Researcher: How does an antibody grip a mostly helical surface where small alanines lie among lysines and aromatic rings? It has to cover nonpolar patches while accommodating the charges beside them. The target is a DUF3168 domain-containing protein from Lachnospiraceae.

Target sequence: MKTAEQAIHDCLWKYLAAKLPVYESRPMKDVGYPFGDFEDFSTGYLATKGRALPQITVNLNIWDKHEKRSNVSAICSHLMDYARGLEKAYGYEVSLRISDSTFTINEDRTVTPSIWRGMVSLVFDIL

Starting antibody Fv: VH: QITLKESGPTLVKPTQTLTLTCSFSGFSATDFNMVVGWIRQPPGKALEWLALINSYDNKQHTTSLKTRLTISKDTSKNQVVLTMTNMDPVDTATYYCARLFPNEVTGSTTIDIWGQGTTVTVSS VL: ELVLTQPPSVSAAPGQKVTISCSGSSSSLGDYDISWYQQLPGTAPKLLIYDDDERPSGIPDRFSGSKSGTSATLGITGLQTGDEADYYCGTFELRKRRYVFGGGTELTVL

In silico complex, binder last:
């Protein structure tokens, strides 16, 4: 049986992998564009009366070429829509905490030509 | 109604390049969930997946034919094009284009709509 | 590399039931969502079952799917002569971002 963190990871992986290559961490090699990578997962707990409920935070990135900012924007936006609609993950009941979830699009100028990075942070409550 | 239709030559000589076009309607090449693929079937043989392309221009090709296959899209015409170089008689098959559908709820991917197929014969 | 293996043929009489198996090569199918396709003679394939056991609209409930361990199964009850076709299992392999078909099973209705 999967942990709640692994269940959310596997849903996000499945969703993204159908659309673009996805890696567990940023590849050391040039793998082409677009692609995504996971940065980290963290598990916190919300204490309630008689229970401690898991809260999962996921950070990941979407990368594309200099001329493809709109593609990064679209992928990030659609990922947020998918996450908002996610109610079950491998037997867990989940809900995206939209108020704590964000994406930010930054230009990475450390390479030439520059590339676009969509930095996505998702917070899920486990119900 | 969602449809896909294959077009291209029905007869090709060995060593020539095959170009097939998939024209589709009922969904757009710009739809964020768009995935179109190509599958072939030699006479009396099993289905073989060849390639796919999505709305984000991400592409994959079957490993055994990777150097011979090119897939591209023309979003303005709602078309996907498959090019296969150095044709050989063993490449004689019916070629299908099809839509792959990611399930937004489960995250799975399925071939939900198939074209009618076009038969290509490779012969001198 | 994932390989899906199916029996080459199965047969049964009209009104009976039949099952067609789909086995993974070296790993459990638990991480894969299995689809089934029907190909009637001389026609393009058609989606029959998706997500292991779901039927698209228009597919009668005498077609069913299941998955357990290393294999998936298509079940067909109340066989009709019109069910005589080739049946393929398939799945999308996440890490390779590619589609994989089984070898196909020829159903003969005697």
């Amino acid at each position: 049986m999967k942990t709640a963190e692994q269940a959310i990871h596997d849903c996000l992986w499945k969703y993204l992998a159908a659309k673009l290559p996805v890696y567990e961490s940023r590849p050391m090699k040039d793998v082409g564009y677009p692609f995504g990578d996971f940065e980290d997962f963290s598990t916190g707990y919300l204490a309630t009366k008689g229970r401690a409920l898991p809260q999962i935070t996921v950070n990941l990135n979407i990368w594309d070429k200099h001329e493809k900012r709109s593609n990064v924007s679209a992928i990030c936006s659609h990922l947020m829509d998918y996450a908002r609609g996610l109610e079950k993950a491998y037997g867990y009941e989940v809900s995206l905490r939209i108020s704590d979830s964000t994406f930010t699009i930054n230009e990475d100028r450390t390479v030439t030509p520059s590339i676009w990075r969509g930095m996505v942070s998702l917070v899920f409550d486990i119900l | 109604q969602i449809t896909l239709k294959e077009s291209g030559p029905t007869l090709v000589k060995p060593t020539q390049t095959l170009t097939l076009t998939c024209s589709f309607s009922g969904f757009s090449a710009t739809d964020f969930n768009m995935v179109v693929g190509w599958i072939r079937q030699p006479p009396g043989k099993a289905l073989e997946w060849l390639a796919l392309i999505n709305s984000y221009d991400n592409k994959q090709h079957t490993t055994s034919l990777k150097t011979r296959l090119t897939i591209s899209k023309d979003t303005s015409k709602n078309q996907v094009v498959l090019t296969m170089t150095n044709m050989d008689p063993v490449d004689t098959a019916t070629y299908y284009c099809a839509r792959l559908f990611p399930n937004e709820v489960t995250g799975s991917t399925t071939i939900d709509i198939w074209g009618q197929g076009t038969t290509v014969t490779v012969s001198s | 590399e994932l390989v899906l293996t199916q029996p080459p043929s199965v047969s049964a009489a009209p009104g009976q039931k039949v099952t067609i198996s789909c086995s993974g090569s070296s790993s459990s199918l638990g991480d894969y969502d299995i689809s089934w396709y029907q190909q009637l003679p001389g026609t393009a394939p058609k989606l029959l079952i998706y997500d292991d056991d779901e039927r698209p609209s228009g597919i009668p409930d005498r077609f069913s799917g299941s998955k357990s361990g290393t294999s998936a199964t298509l079940g067909i009850t109340g066989l009709q002569t019109g069910d005589e076709a080739d049946y393929y299992c398939g799945t999308f392999e996440l890490r390779k971002r590619r589609y994989v078909f089984g070898g196909g099973t020829e159903l003969t209705v005697l």

Modeller: All the structures and binding effects here are computed predictions, with no laboratory measurement behind them. H: and L: mark the binder's heavy and light chains, each numbered sequentially, and unprefixed residues belong to the target. Each candidate is made from and compared with the incumbent, the best design so far.

Researcher: What does L:R97L do in CDR-L3?

Modeller: It is predicted to weaken binding. L:Arg97 lies against Ala17, Leu20 and Pro21, where a target helix gives way to a loop. Leucine keeps the loop contacts but loses Ala17, suggesting that arginine's longer reach is useful.

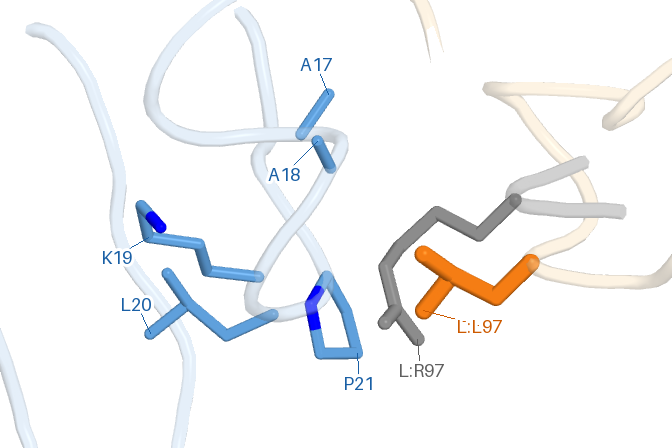
L:R97L beside Ala17, Leu20 and Pro21, with the old side chain gray, the new one orange and target residues blue. Throughout, dashed lines are the polar contacts of just the one model drawn; the description keeps to bonds found in a majority of the models.

Researcher: And L:F92L, in the same loop?

Modeller: The calculation disfavors it. Leucine still touches Ala18, as L:Phe92 does, but nearby L:Leu94 loses Trp13. The ring may help position the loop as well as cover the alanine.

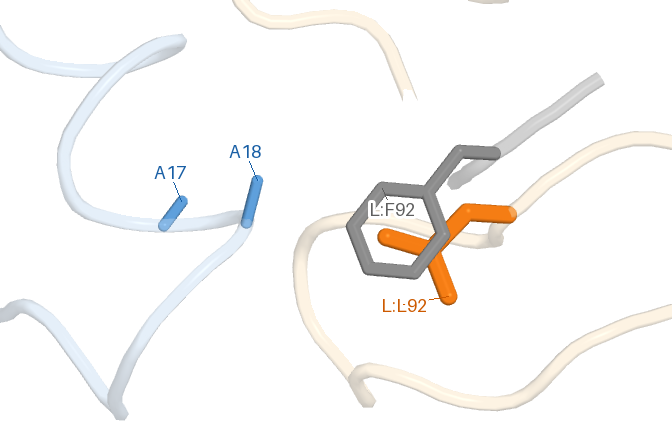
L:F92L with Ala17 and Ala18.

Researcher: What about a different ring there, L:F92H?

Modeller: Predicted binding is reduced. Histidine makes no lasting contact with Ala18 or any other target residue, and L:Leu94 loses Trp13 and Lys14. Together, these substitutions suggest that the position needs both bulk and nonpolar character, so phenylalanine stays.

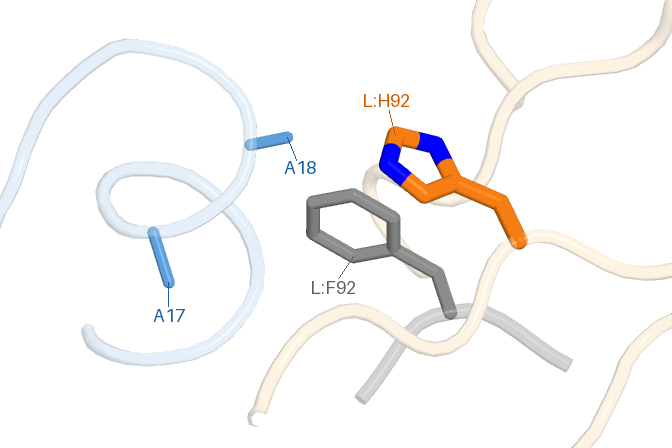
L:F92H near Ala17 and Ala18.

Researcher: How does H:T109I fare in CDR-H3?

Modeller: It is predicted to bind better and becomes the incumbent. Threonine and isoleucine both only graze Ala18, so the contacts do not explain the gain. Isoleucine keeps the branched shape while removing a hydroxyl, which might suit the surroundings of an alanine.

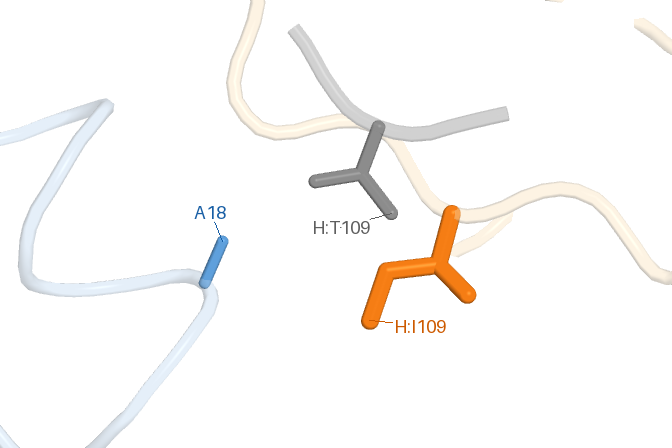
H:T109I next to Ala18.

Researcher: What happens with H:Y56V in CDR-H2?

Modeller: Predicted binding is essentially unchanged, and the incumbent keeps tyrosine. Valine retains packing with Asn71 and Ile75 and the backbone hydrogen bond to Asn71. It gives up Lys19, Ala74 and His78, including a hydrogen bond to the histidine, and L:Arg97 loses its bond to the Ala17 backbone. Meanwhile H:Phe32 picks up Lys19, Ala74 and Ile75, which may compensate.

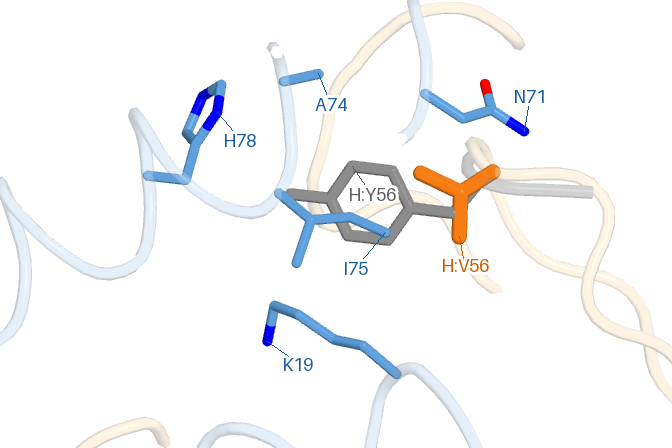
H:Y56V among Lys19, Asn71, Ala74, Ile75 and His78.

Researcher: And H:E104M in CDR-H3?

Modeller: That is computed to be unfavorable. Either side chain rests against Tyr15, while elsewhere H:Ile109 gains Ala18 and H:Asn58 loses Lys19. Those shifts explain little, but removing a negative charge beside a lysine-bearing helix plausibly costs attraction.

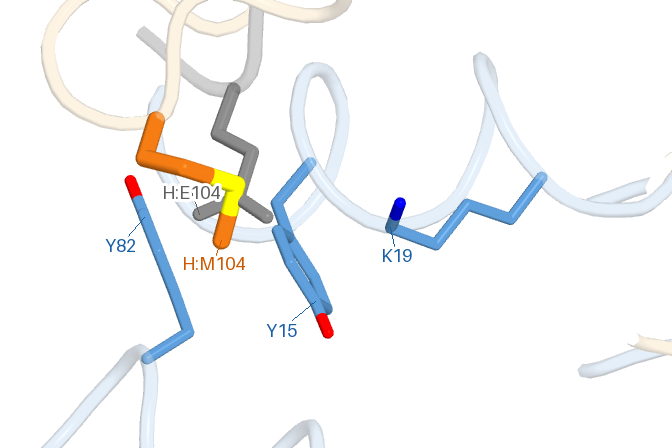
H:E104M with Tyr15, Lys19 and Tyr82.

Researcher: What about H:P102I, also in CDR-H3?

Modeller: Predicted binding is improved, and the substitution is carried forward. Proline has no stable target contact, whereas isoleucine reaches Ala18, and H:Glu104 now touches Lys19. A branched hydrocarbon seems well suited to covering the alanine's methyl group, though releasing proline's backbone constraint could also matter.

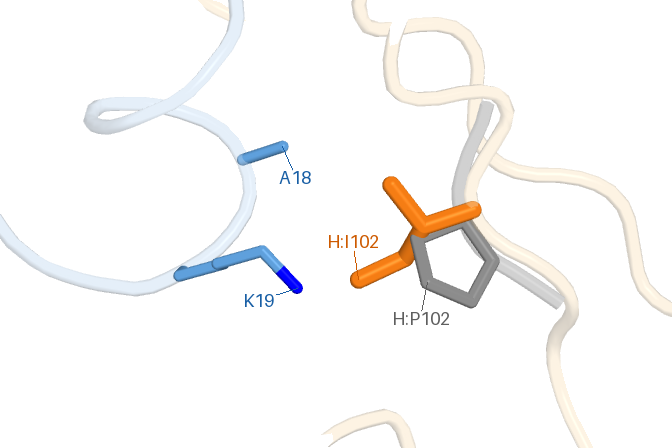
H:P102I beside Ala18 and Lys19.

Researcher: How does the combination H:N54D + H:N58F + L:R95N compare?

Modeller: It is predicted to bind far worse. In CDR-H2, H:Asn54 hydrogen-bonds to the Lys19 backbone, while aspartate only brushes Ala18 and Lys19. Position H:58 trades Leu20 for Pro21, and both L:95 and L:Leu94 lose Trp13. Aspartate lacks asparagine's hydrogen-bond donor, a possible cause, but this candidate cannot separate the effects of its substitutions.

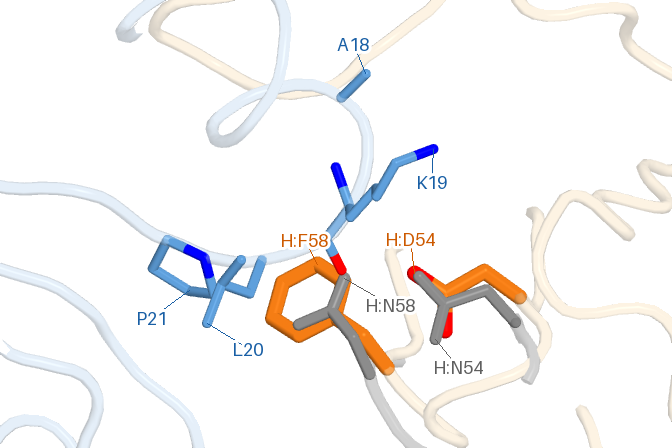
H:N54D + H:N58F with Ala18, Lys19, Leu20 and Pro21.

Researcher: What does L:L94F do in CDR-L3?

Modeller: It is strongly disfavored by the calculation. Phenylalanine touches Trp13, Lys14, Ala17 and Ala18 just as leucine does, so the local contacts offer no explanation. Further away, H:Glu104 loses its packing with Tyr15 and Lys19 and its salt bridge to Lys19. That may outweigh new bonds to Lys14 from H:Thr106 and L:Asp33.

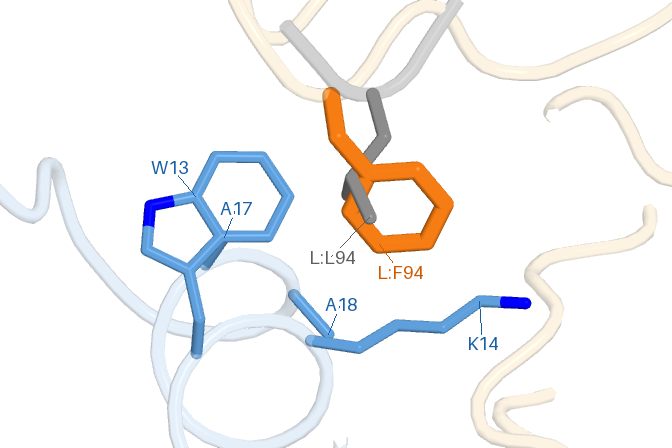
L:L94F against Trp13, Lys14, Ala17 and Ala18.

Researcher: And H:F32D in CDR-H1?

Modeller: This candidate is predicted to bind worse. Aspartate keeps the ring's contact with His78, adds a hydrogen bond to it, and forms a salt bridge and backbone hydrogen bond with Lys19. However, H:Ile102 loses Ala18 and H:Glu104 loses packing with Lys19. The new polar bonds may not repay those losses and the cost of stripping water from a carboxylate.

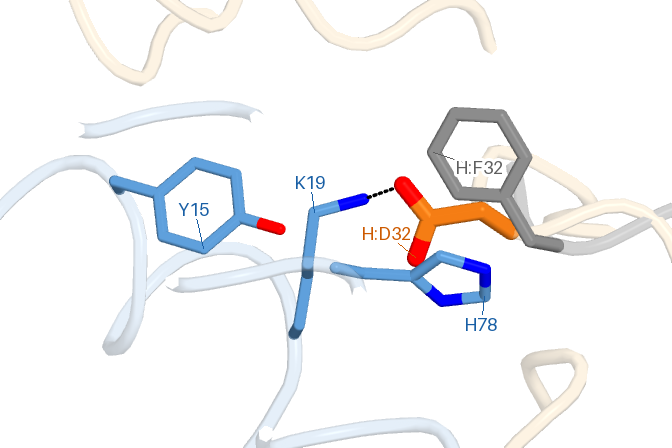
H:F32D near Tyr15, Lys19 and His78.

Researcher: What comes of H:N54T?

Modeller: Predicted binding is sharply reduced. Threonine preserves the hydrogen bond to the Lys19 backbone and adds packing there, but H:Glu104 no longer lies against Lys19 and L:Leu94 loses Ala18. Branching close to the backbone may disturb the neighbors, although the contacts hardly account for so large a drop.

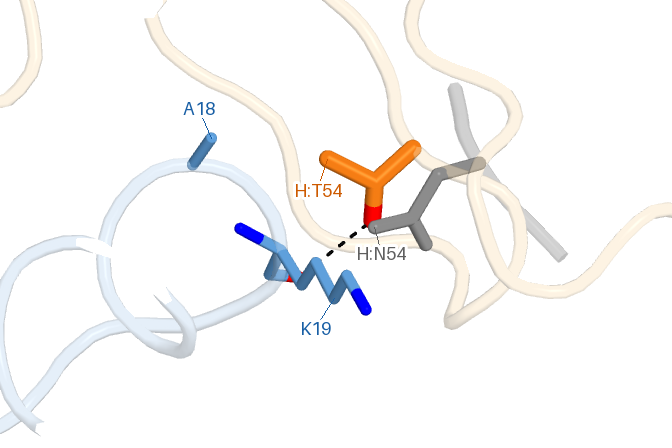
H:N54T beside Ala18 and Lys19.

Researcher: How about L:L94Y?

Modeller: It is computed to be unfavorable. Tyrosine keeps Trp13 and Lys14 but loses leucine's contacts with Ala17 and Ala18. H:Tyr56 also lets go of His78, and H:Asp57 loses a salt bridge to Lys68. The gains, including salt bridges from L:Asp31 to Lys2 and L:Asp33 to Lys14, apparently fall short in this setting.

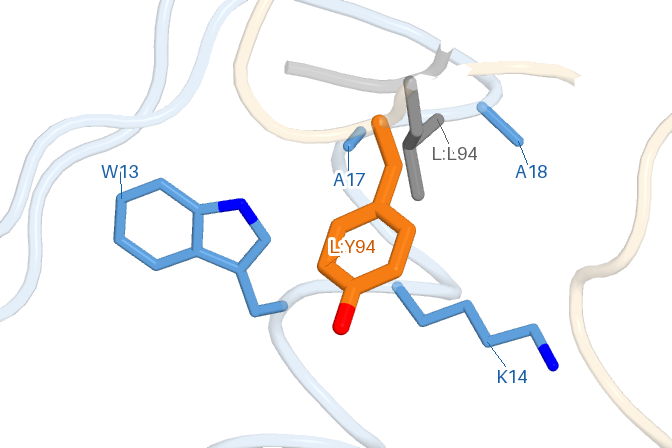
L:L94Y with Trp13, Lys14, Ala17 and Ala18.

Researcher: And its neighbor, L:R95A?

Modeller: Predicted binding is about the same, so the incumbent stands. Arginine leans on Trp13, while alanine has no persistent target contact. That packing therefore seems to contribute little.

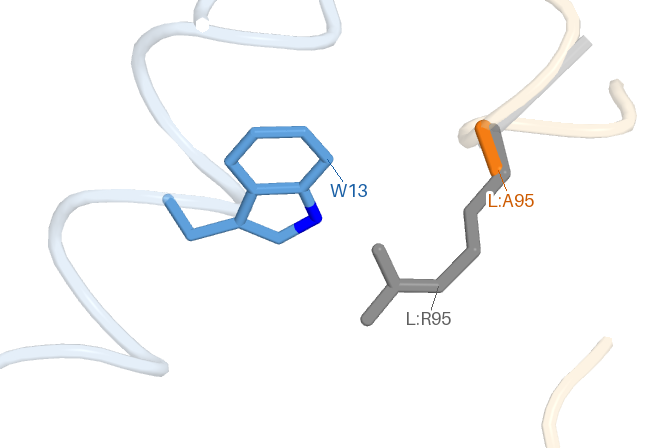
L:R95A next to Trp13.

Researcher: What happens with H:N58T + H:I109T + L:L94F?

Modeller: The combination is predicted to strengthen binding and becomes the incumbent. Where H:Asn58 touches only Leu20, threonine contacts Leu20, Pro21 and Pro34 and hydrogen-bonds to the Lys19 backbone. Position H:109 returns to threonine and loosens its contact with Ala18, while L:Phe94 keeps Trp13 and Lys14 but leaves the alanines. Elsewhere, H:Asn54 gains a hydrogen bond to the Ala18 backbone and H:Glu104 one to Tyr15, although H:Tyr56 loses His78.

Threonine's hydroxyl and methyl plausibly suit the mix of backbone and nonpolar side chains facing H:58, but no candidate isolates that substitution. Since L:L94F alone is strongly disfavored, and isoleucine is preferred at H:109 in the earlier comparison, single results can be a poor guide to a combination.

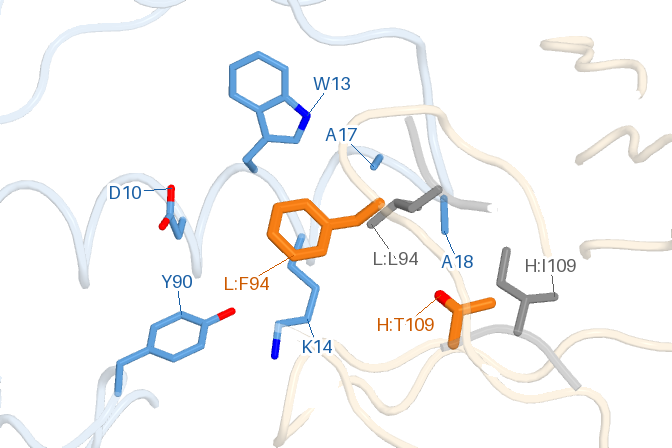
H:I109T + L:L94F with Trp13, Lys14, Ala17 and Ala18.

Researcher: What does H:G107E do in CDR-H3?

Modeller: It is predicted to weaken binding greatly. Glycine only skims Lys14, Tyr15 and Tyr82, whereas glutamate presses against them and Cys11 and hydrogen-bonds to Tyr82. Yet H:Glu104 loses its Tyr15 hydrogen bond and Lys19 salt bridge, and H:Asn54 loses its bond to Ala18. Making room for the side chain may displace more valuable interactions.

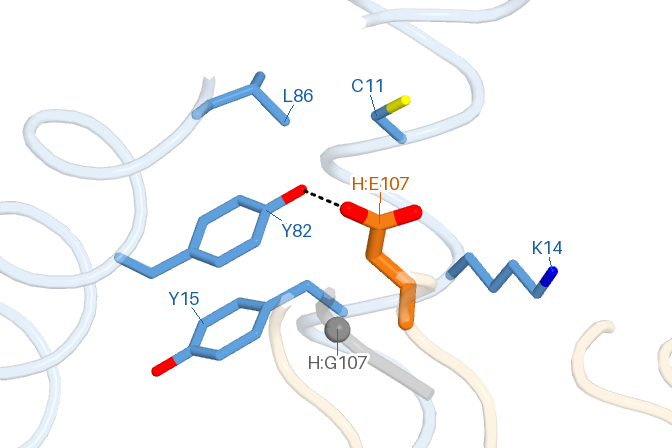
H:G107E among Cys11, Lys14, Tyr15 and Tyr82.

Researcher: And H:F32W?

Modeller: The calculation finds it roughly neutral, and phenylalanine stays. Both rings rest on His78, and the larger one finds no additional partner.

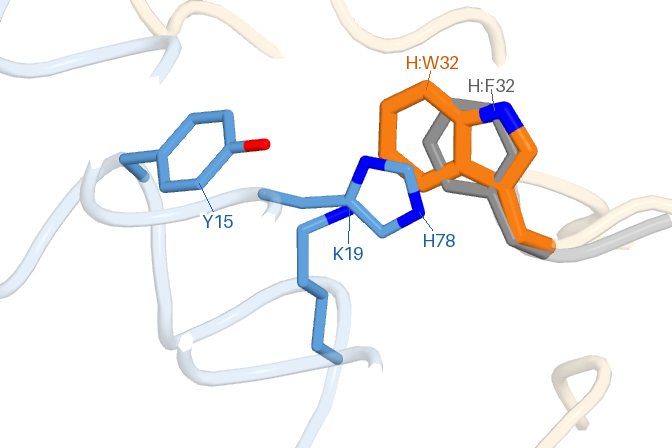
H:F32W near Tyr15, Lys19 and His78.

Researcher: Which design comes out best overall?

Modeller: It is the one that differs from the start by H:N58T + H:P102I + L:L94F. It is predicted to bind far better than the starting design, with a confidently modelled interface.

Final sequence: VH: QITLKESGPTLVKPTQTLTLTCSFSGFSATDFNMVVGWIRQPPGKALEWLALINSYDTKQHTTSLKTRLTISKDTSKNQVVLTMTNMDPVDTATYYCARLFINEVTGSTTIDIWGQGTTVTVSS VL: ELVLTQPPSVSAAPGQKVTISCSGSSSSLGDYDISWYQQLPGTAPKLLIYDDDERPSGIPDRFSGSKSGTSATLGITGLQTGDEADYYCGTFEFRKRRYVFGGGTELTVL

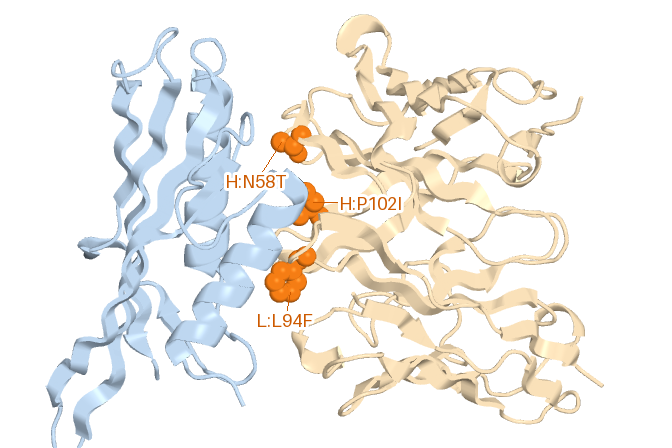
The whole final complex, with the target pale blue, the binder pale orange and side chains that differ from the start as orange spheres.

Researcher: So what does this target want from a binder?

Modeller: The predictions favor nonpolar cover over Ala17 and Ala18, supplied by L:Phe92 and H:Ile102, together with hydrogen bonds to the backbone from Ala17 to Leu20, supplied by H:Asn54, H:Thr58 and the long L:Arg97. Acidic residues meet the surrounding lysines: H:Glu104 pairs with Lys19, and L:Asp31 and L:Asp33, neither of them varied, pair with Lys2 and Lys14. An aromatic ring at H:32 suits His78, while H:56 tolerates valine and L:95 tolerates alanine.

They argue against leucine or histidine at L:92, leucine at L:97, threonine at H:54 and methionine at H:104, and against adding an acid at H:32 or H:107 even when it makes new contacts. A ring at L:94 is favored only as phenylalanine within the combination described, so a substitution is best judged by what happens across the whole interface.